The target was nitrogen regulatory protein P-II from Syntrophus.

Target sequence: MMKMLMIVYAETVDQDVMAALAQVDIKKFIKMERVMGRSPEIENMAQEGSIYWTEKYILLMLAVKDEEVQNVTDMFRKLKKEHPVKGGYHVFVVPMEQLL

Starting nanobody, numbered sequentially along the chain: QVQLQESGGGSVQAGGSLRLSCVASGSTFTFTFMDWYRQAPGKQRELVAGILYSGRKNYGDFVKGRFTISRDNAKNTVYLQMDSLKPEDTAVYYCAAIRSLTGSPYDYYWGHGTQVTVSS

Here is the predicted structure of the unmutated complex.
């Protein structure tokens, strides 16, 4: 039926993510900006004398049909493989029911 | 009815340079992913470089800083500047753009290719 995609990525690639969503005609989502996060991948890159995380993240929430889940997630697999960034790309597929 | 047209190929001596261009026409949108691939005789097609809508770039390991990909979104054009060319760079170079993000697996639009020949 429907799934909730929760997608976390560094704000530096947001322009490309927005372009990709537009290409597949996804127009409805919630975007949370300036999300701070910590992960093992970036702990060794923290600068001395600064706060201990160096990446600002964006969290997207979008509801998609089950048959569209793989196509959206494959886009992020291509991004992760070919255009990696600090902090990476994280995609979570969550069962959902929208009551309103 | 999207068409990709490569140009700029040719013959050069080792150490020389070439600039490839690829113009996309017939699209109702600007492609997020645009890539250059190459295929030498008897070898599989391999990624040379890719570029995202924003200009973020990726290169195949064999490039080692010799090539530079760029794009002009207003002209729907992607470029490949190839410097310090070697005989092993001899191949047909193909422009590719992702046709659909809603099909599985991805479909690409492909150009017809442009020949690059590097002689010793």
């Amino acid at each position: 039926m429907m799934k909730m995609l929760m997608i976390v990525y560094a704000e530096t690639v947001d322009q490309d993510v927005m372009a990709a969503l537009a290409q597949v005609d996804i127009k409805k989502f919630i975007k949370m900006e300036r999300v701070m996060g910590r992960s093992p991948e970036i702990e060794n890159m923290a600068q001395e004398g600064s706060i201990y995380w160096t990446e600002k993240y964006i969290l997207l929430m979008l509801a998609v049909k089950d048959e569209e889940v793989q196509n959206v997630t494959d886009m992020f697999r291509k991004l992760k493989k070919e255009h990696p960034v600090k902090g990476g790309y994280h995609v979570f597929v969550v069962p959902m029911e929208q009551l309103l | 009815q999207v068409q990709l047209q490569e140009s700029g190929g040719g013959s050069v001596q080792a150490g020389g340079s070439l600039r490839l261009s690829c113009v996309a026409s017939g699209s109702t949108f600007t492609f997020t992913f645009m890539d250059w691939y190459r295929q030498a005789p008897g070898k599989q097609r391999e990624l040379v470089a890719g570029i995202l809508y924003s200009g973020r770039k990726n290169y195949g390991d064999f490039v080692k800083g010799r090539f530079t990909i760029s794009r002009d979104n207003a002209k729907n054009t992607v470029y490949l500047q190839m410097d310090s060319l070697k005989p092993e760079d001899t191949a047909v170079y193909y422009c590719a753009a992702i046709r659909s993000l809603t099909g599985s697996p991805y479909d690409y639009y492909w150009g017809h290719g442009t020949q690059v020949t590097v002689s010793s």

All structures and outcomes here are computed predictions, and none has been checked by experiment.

## Variant 1: I51L/T102H

Binder I51, in CDR2, grazed target H83, while T102, in CDR3, hydrogen-bonded through its backbone to target N71. With I51L/T102H in place, the binder was predicted to bind far worse than its parent, the best design so far. No reliable pose emerged, and these light contacts did not explain the loss. The starting design remained the parent.

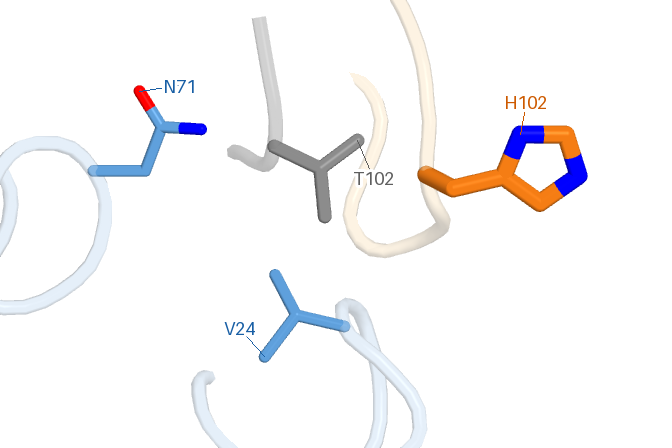
T102H near target V24 and N71, with the old side chain gray, the new one orange and target residues blue. Each close-up shows one of several predicted models, with close polar atoms joined by dashes; the discussion ignores those that don't recur across predictions.

## Variant 2: F29S/R56V/S104G

Binder F29 lay against target Q23, R56 hydrogen-bonded to the target's T12 backbone and touched V13, and S104 had no stable contact. The variant was predicted to be strongly affinity-lowering and was dropped. Its placement was uncertain, but losing an aromatic ring and arginine's long polar reach may have weakened two contacts at once.

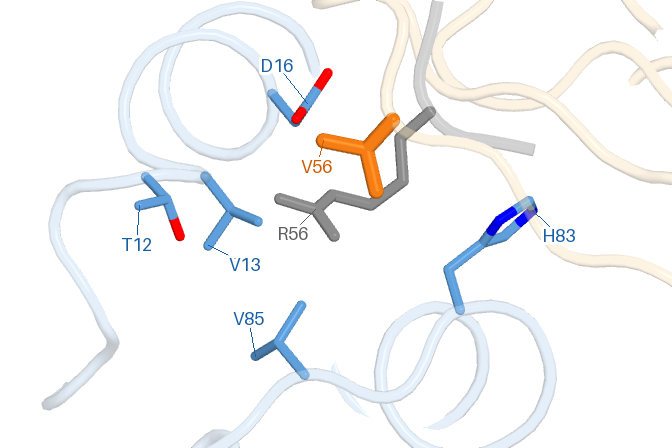
R56V with target T12, V13 and D16.

## Variant 3: F33E/Y53W

Binder F33, in CDR1, rested on target K78 and L79. Y53 covered target Q15 and A19, and its backbone bonded to D16. One would expect this variant to bind much more weakly than the parent, which was retained. No dependable complex was found. Glutamate probably suited the leucine surface poorly, though the larger tryptophan could also have interfered.

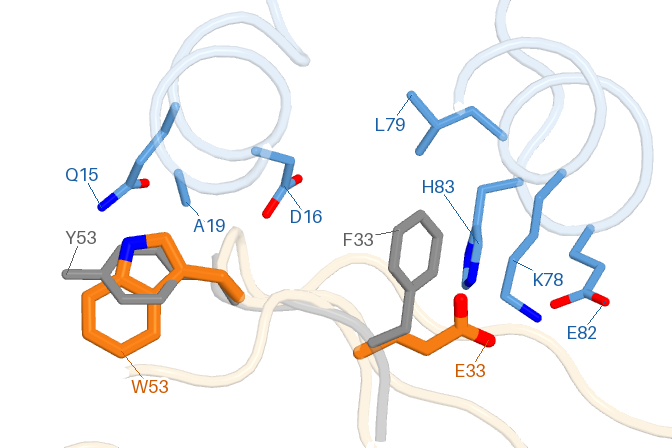
F33E/Y53W with target Q15, D16, A19, K78 and L79.

## Variant 4: G50Q/S54Y/L101W

Binder G50 brushed target H83, S54 hydrogen-bonded to target D16 through both backbone and side chain, and L101 sat on target A20, V24 and M75. With these mutations, modelled binding was far worse, and the parent stayed. The pose was unresolved. All three side chains grew, so crowding was a plausible cause.

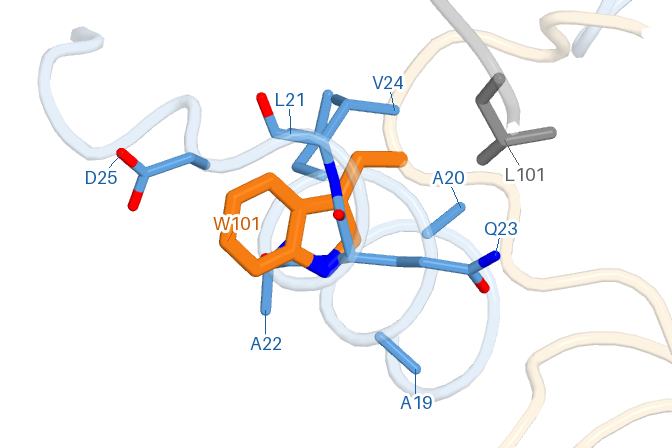
L101W with target A20, Q23 and V24.

## Variant 5: F33D/R56H/N58Q

Binder F33 contacted target K78 and L79, R56 reached target T12 and V13, and N58 leaned on target E82. The variant was computed to lower affinity sharply and was discarded. It could not be placed with confidence. An acid again replaced the ring at 33, and histidine may have been too short to stand in for R56.

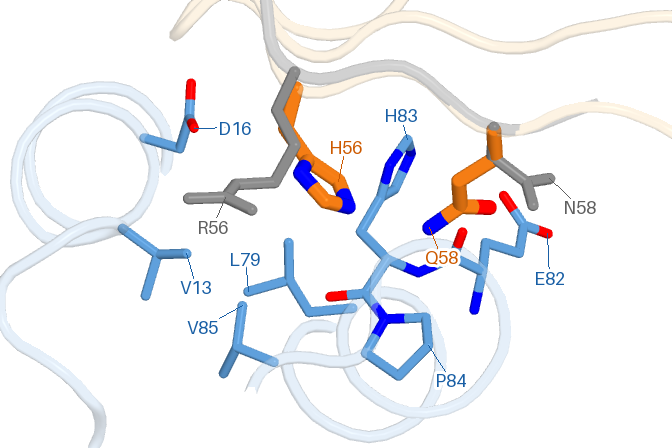
R56H/N58Q with target V13, E82 and H83.

## Variant 6: F31Y/Y53N/S54R

Binder F31 only skimmed target Q23, whereas Y53 and S54 together held the target's Q15, D16 and A19. This variant would be expected to bind much more weakly, so the parent stood. No trustworthy pose resulted. Arginine can pair with aspartate, but the bonds to target D16 probably depended on a close fit that these mutations disturbed.

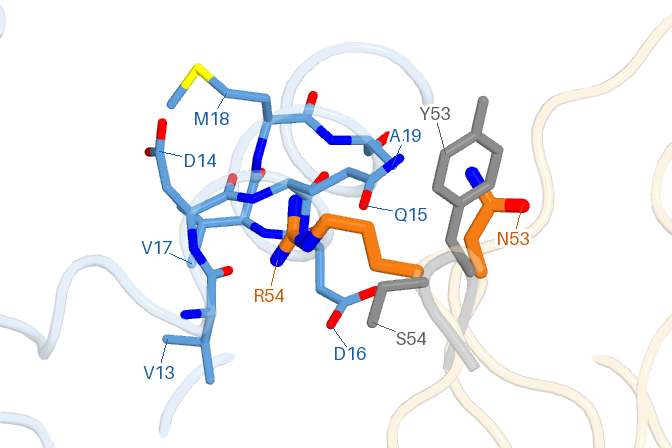
Y53N/S54R with target Q15, D16 and A19.

## Variant 7: K57P/T102R

Binder K57 had marginal contact with target H83, and T102 made its backbone bond to target N71. With K57P/T102R in place, the binder was predicted to bind better, and it became the parent. R102 lay against target V24 and hydrogen-bonded to its backbone, while P57 still only grazed H83. Arginine's reach may have helped, as may proline's stiffening of CDR2; the two were not separated.

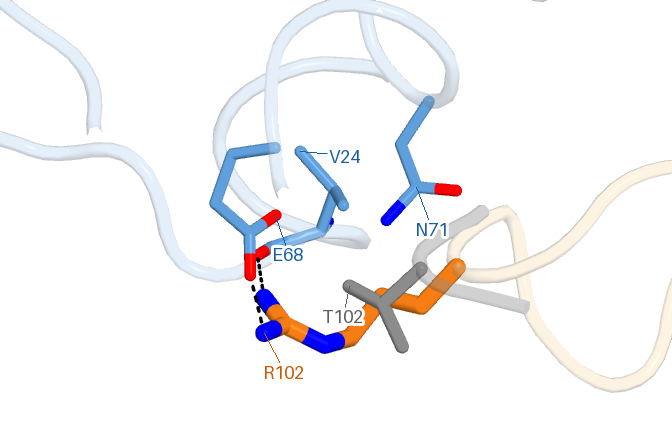
T102R with target V24, E68 and N71.

## Variant 8: D35M/I51L

Binder D35 sat near the like-charged target E82, and I51 brushed target H83. The variant was predicted to be strongly affinity-lowering and was set aside. It gave no reliable pose, despite removing an apparent repulsion. Both variants carrying I51L had fared badly, hinting that isoleucine supported the shape of CDR2, but that mutation was never tried alone.

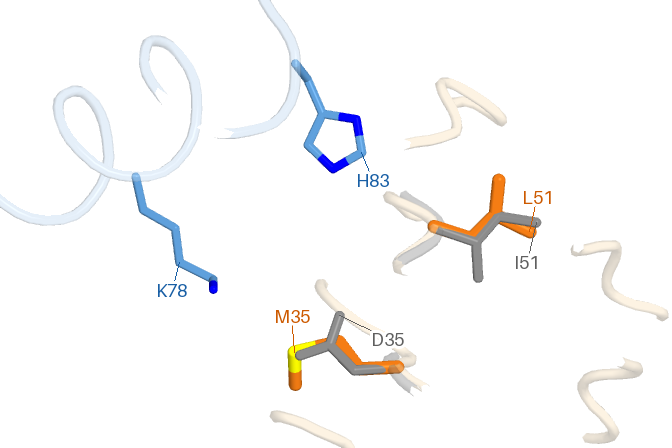
D35M/I51L with target K78 and H83.

## Variant 9: S54T/L101I

Binder S54 bonded to target D16, and L101 now spanned target A20, Q23, V24 and M75. One would expect this variant to bind more weakly, and the parent was kept. I101 merely grazed target N71. T54 kept a side-chain bond to target D16, but the backbone bonds from binder positions 53 and 54 vanished. New polar contacts, including a salt bridge from binder R56 to D16, apparently did not compensate. Branching next to the backbone may have spoiled either fit.

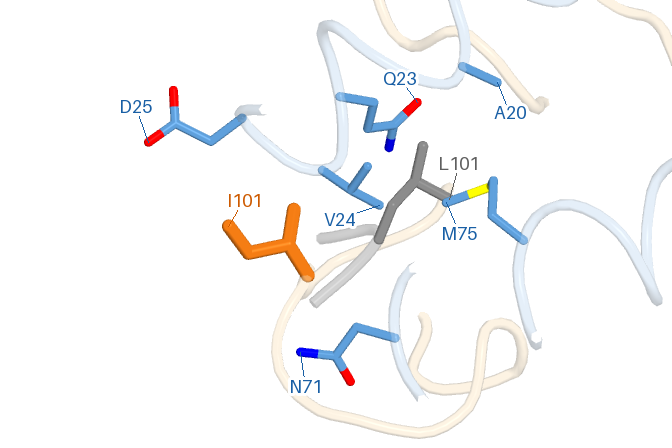
L101I with target A20, V24, N71 and M75.

## Variant 10: G50A/L101G/Y108F

Binder G50 and Y108 lightly touched target H83 and K78, respectively, while L101 covered the target patch around V24 and M75. With these mutations, predicted binding was worse, so they were not kept. A50 and F108 remained marginal, G101 hardly reached the target, and binder N58 lost target H83 as F33 gained it. Leaving the nonpolar patch uncovered was a likely cost.

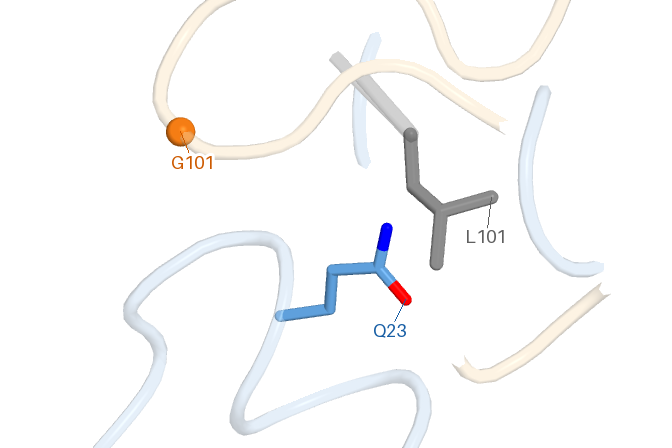
L101G with target Q23.

## Variant 11: T32L/N58R

Binder T32 touched target A19 and A20 and hydrogen-bonded to A19 and Q23. N58 contacted target E82 and H83, bonding to the latter. The variant was predicted to be affinity-enhancing and became the parent. L32 kept the backbone bond to target Q23 and settled against D16, A20, M75 and L79. R58 formed a salt bridge with target E82, despite the nearby positive K78. Nonpolar burial and charge pairing could each have outweighed the lost hydrogen bonds.

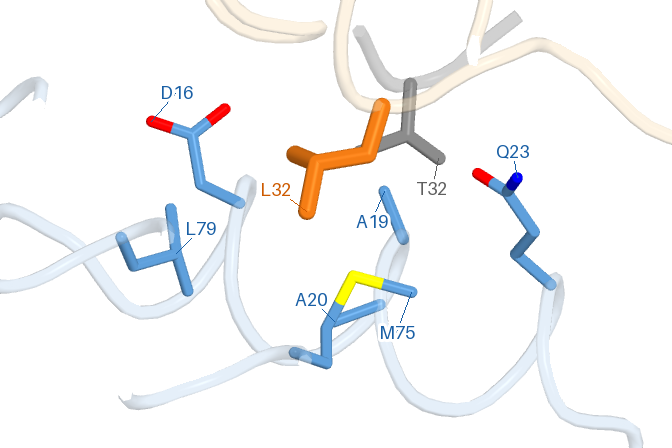
T32L with target A20, Q23, M75 and L79.

## Variant 12: R56V/R58Q

Binder R56 now rested on target V85, and R58 touched target H83 and paired with E82. This variant would be expected to bind much more weakly, and it was dropped. V56 made only glancing contacts, and Q58 replaced the salt bridge with a bond to the target's E82 backbone. Binder L32 also lost target Q23 and M75, suggesting that removing both arginines shifted the wider interface.

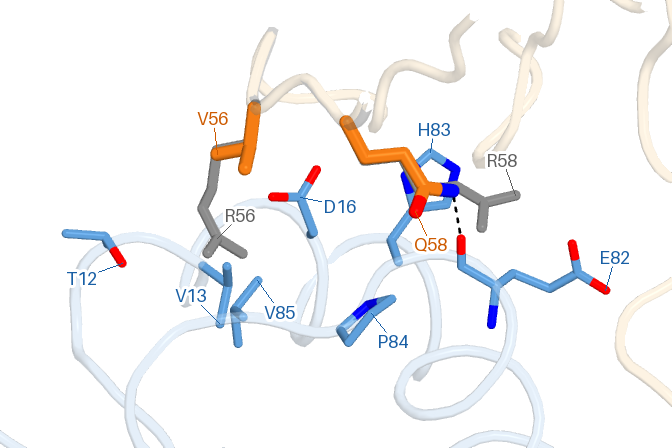
R56V/R58Q with target T12, E82, H83 and V85.

## Variant 13: T30I/R58Q

Binder T30 had no lasting target contact, while R58 bridged to target E82. With T30I/R58Q in place, the binder was computed to bind worse, leaving the parent unchanged. I30 gained contact with target A19, and Q58 still touched E82 and H83, but without charge pairing, the likely cost. The milder loss than in variant 12 suggested that R56V had done harm there.

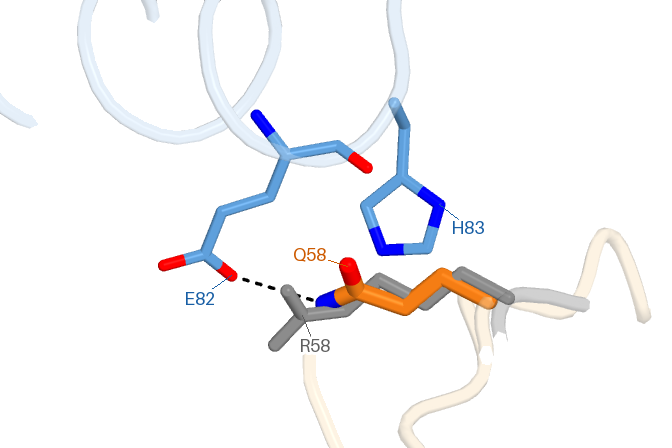
R58Q with target E82 and H83.

## Variant 14: S54E/R56G

Binder S54 hydrogen-bonded to target D16, and R56 lay on target V85. The variant was predicted to reduce affinity greatly and was discarded. No convincing pose was obtained. Glutamate would have put a negative charge beside target D16 just as a neighboring positive charge was removed, a plausibly poor combination.

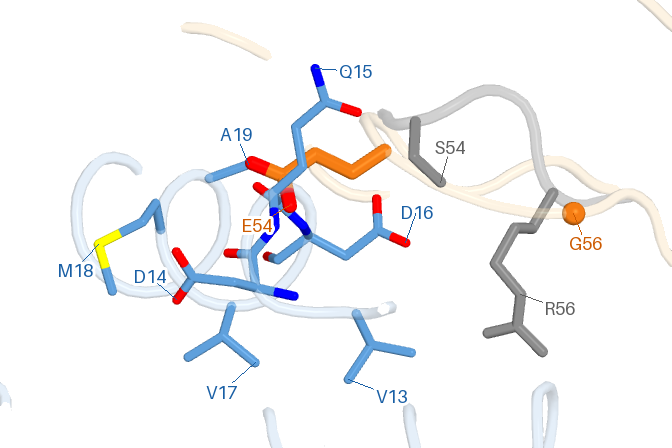
S54E/R56G with target V13, Q15 and D16.

## Variant 15: F33V/P57N

Binder F33 spread across target M75, K78, L79 and H83, while P57 skimmed H83. One would expect this variant to bind more weakly, and the parent was retained. V33 only brushed target K78, and N57 had no consistent contact. Binder I98 and Y108 picked up packing nearby, but valine, although nonpolar, was probably too small to replace the ring.

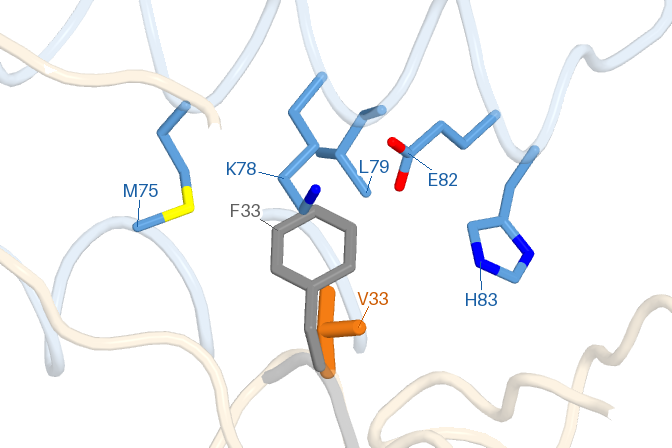
F33V with target M75, K78, L79 and H83.

## Variant 16: R58H/Y106G

Binder R58 paired with target E82, and Y106 lay on target K78 and bonded to the D74 backbone. With R58H/Y106G in place, modelled binding was worse, so the parent stayed. H58 touched target E82 and H83 and bonded to the E82 backbone, but made no salt bridge, and G106 lost contact. Either loss could have outweighed a new salt bridge between binder D35 and target K78.

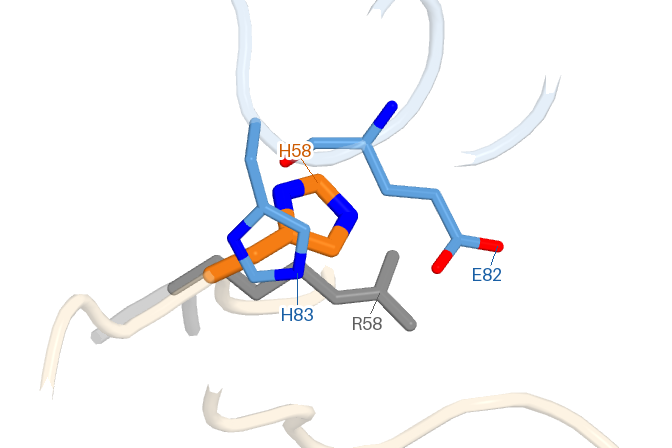
R58H with target E82 and H83.

## Variant 17: S100V/L101N/S104G

Binder S100 and S104 had no persistent contacts, and L101 by now packed only against target M75. The variant was predicted to be affinity-enhancing and became the parent. V100 covered target Q23, V24 and M75, while the backbones of N101 and G104 bonded to target N71. Binder R102 reached target D25 and E68, although L32 and F33 shed some packing. CDR3 seemed to have rearranged so that valine took over leucine's earlier role, which could explain why L101 was replaceable here.

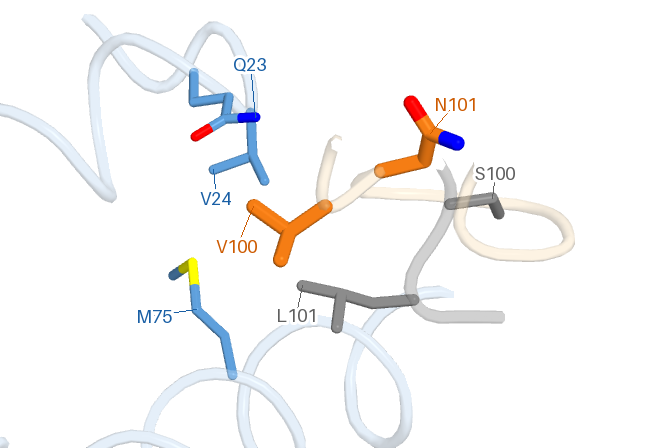
S100V/L101N with target Q23, V24 and M75.

## Variant 18: F33I/R58Q

Binder F33 rested on target K78 and L79, and R58 kept its salt bridge to target E82. This variant would be expected to bind much more weakly and was not kept. Its pose was undetermined. R58Q had accompanied a smaller loss in an earlier parent, so exchanging the flat ring for a branched chain probably added to the damage.

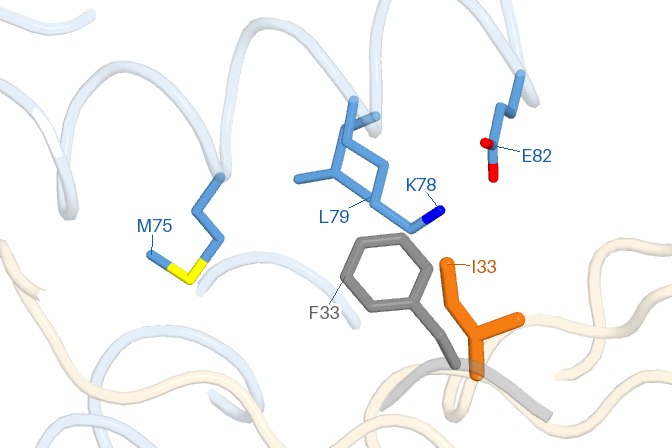
F33I/R58Q with target K78, L79 and E82.

## Variant 19: F33I/G50F

Binder F33 lay on target K78 and L79, and G50 grazed target H83. With F33I/G50F in place, the binder was predicted to bind far worse, and the parent stood. No credible pose emerged. A ring at 50 apparently could not make up for the one lost at 33, and may have crowded a site suited to glycine.

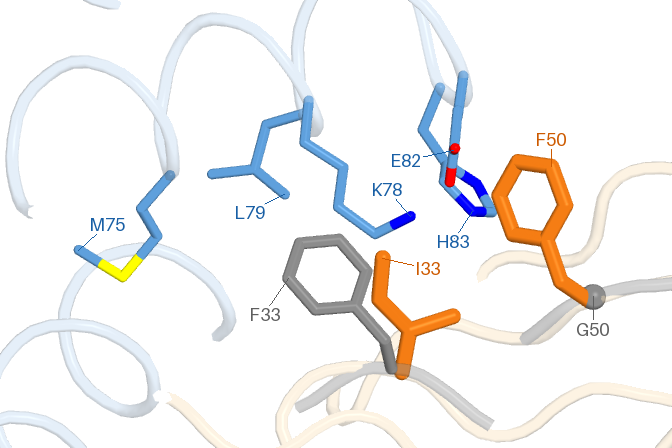
F33I/G50F with target K78, L79 and H83.

## What the predictions favor

The best design was variant 17, carrying T32L/K57P/N58R/S100V/L101N/T102R/S104G. It was predicted to bind far better than the starting nanobody, with a confidently modelled interface.

Final sequence: QVQLQESGGGSVQAGGSLRLSCVASGSTFTFLFMDWYRQAPGKQRELVAGILYSGRPRYGDFVKGRFTISRDNAKNTVYLQMDSLKPEDTAVYYCAAIRVNRGGPYDYYWGHGTQVTVSS

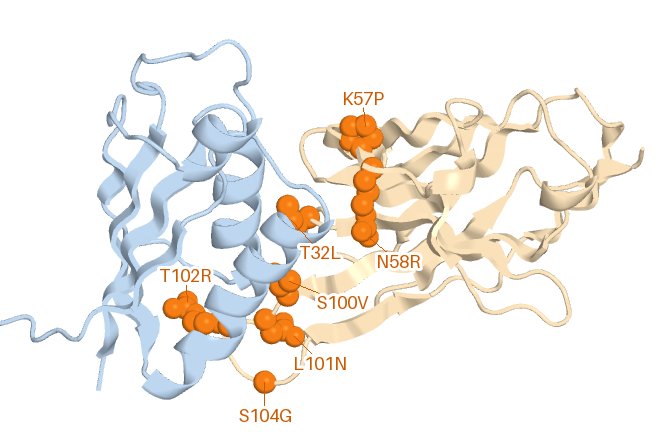
The final complex, with the target pale blue, the binder pale orange and side chains that differ from the start as orange spheres.

Mutations always came in groups, so the preferences at individual positions were inferences. The predictions favored nonpolar cover for the target's helices: leucine at binder 32 against target A20, phenylalanine at 33 against K78 and L79, and valine at 100 against V24 and M75. Around target Q15, D16 and A19, they favored keeping binder Y53 and the small, hydrogen-bonding S54, with the unmutated L52 alongside.

Arginine was favored at three binder positions: 56 reaching the target's T12 backbone, 58 pairing with target E82, and 102 pairing with target E68. Backbone hydrogen bonds completed the interface, from binder L32 and I98 to target Q23 and from N101 and G104 to target N71, which binder Y106 also contacted.

The predictions argued against acidic or smaller side chains at binder 33, larger ones at 50 or 54, leucine at 51, and replacing Y53, R56 or R58. They also disfavored giving up L101 unless another nonpolar residue took its place on the target's V24 and M75.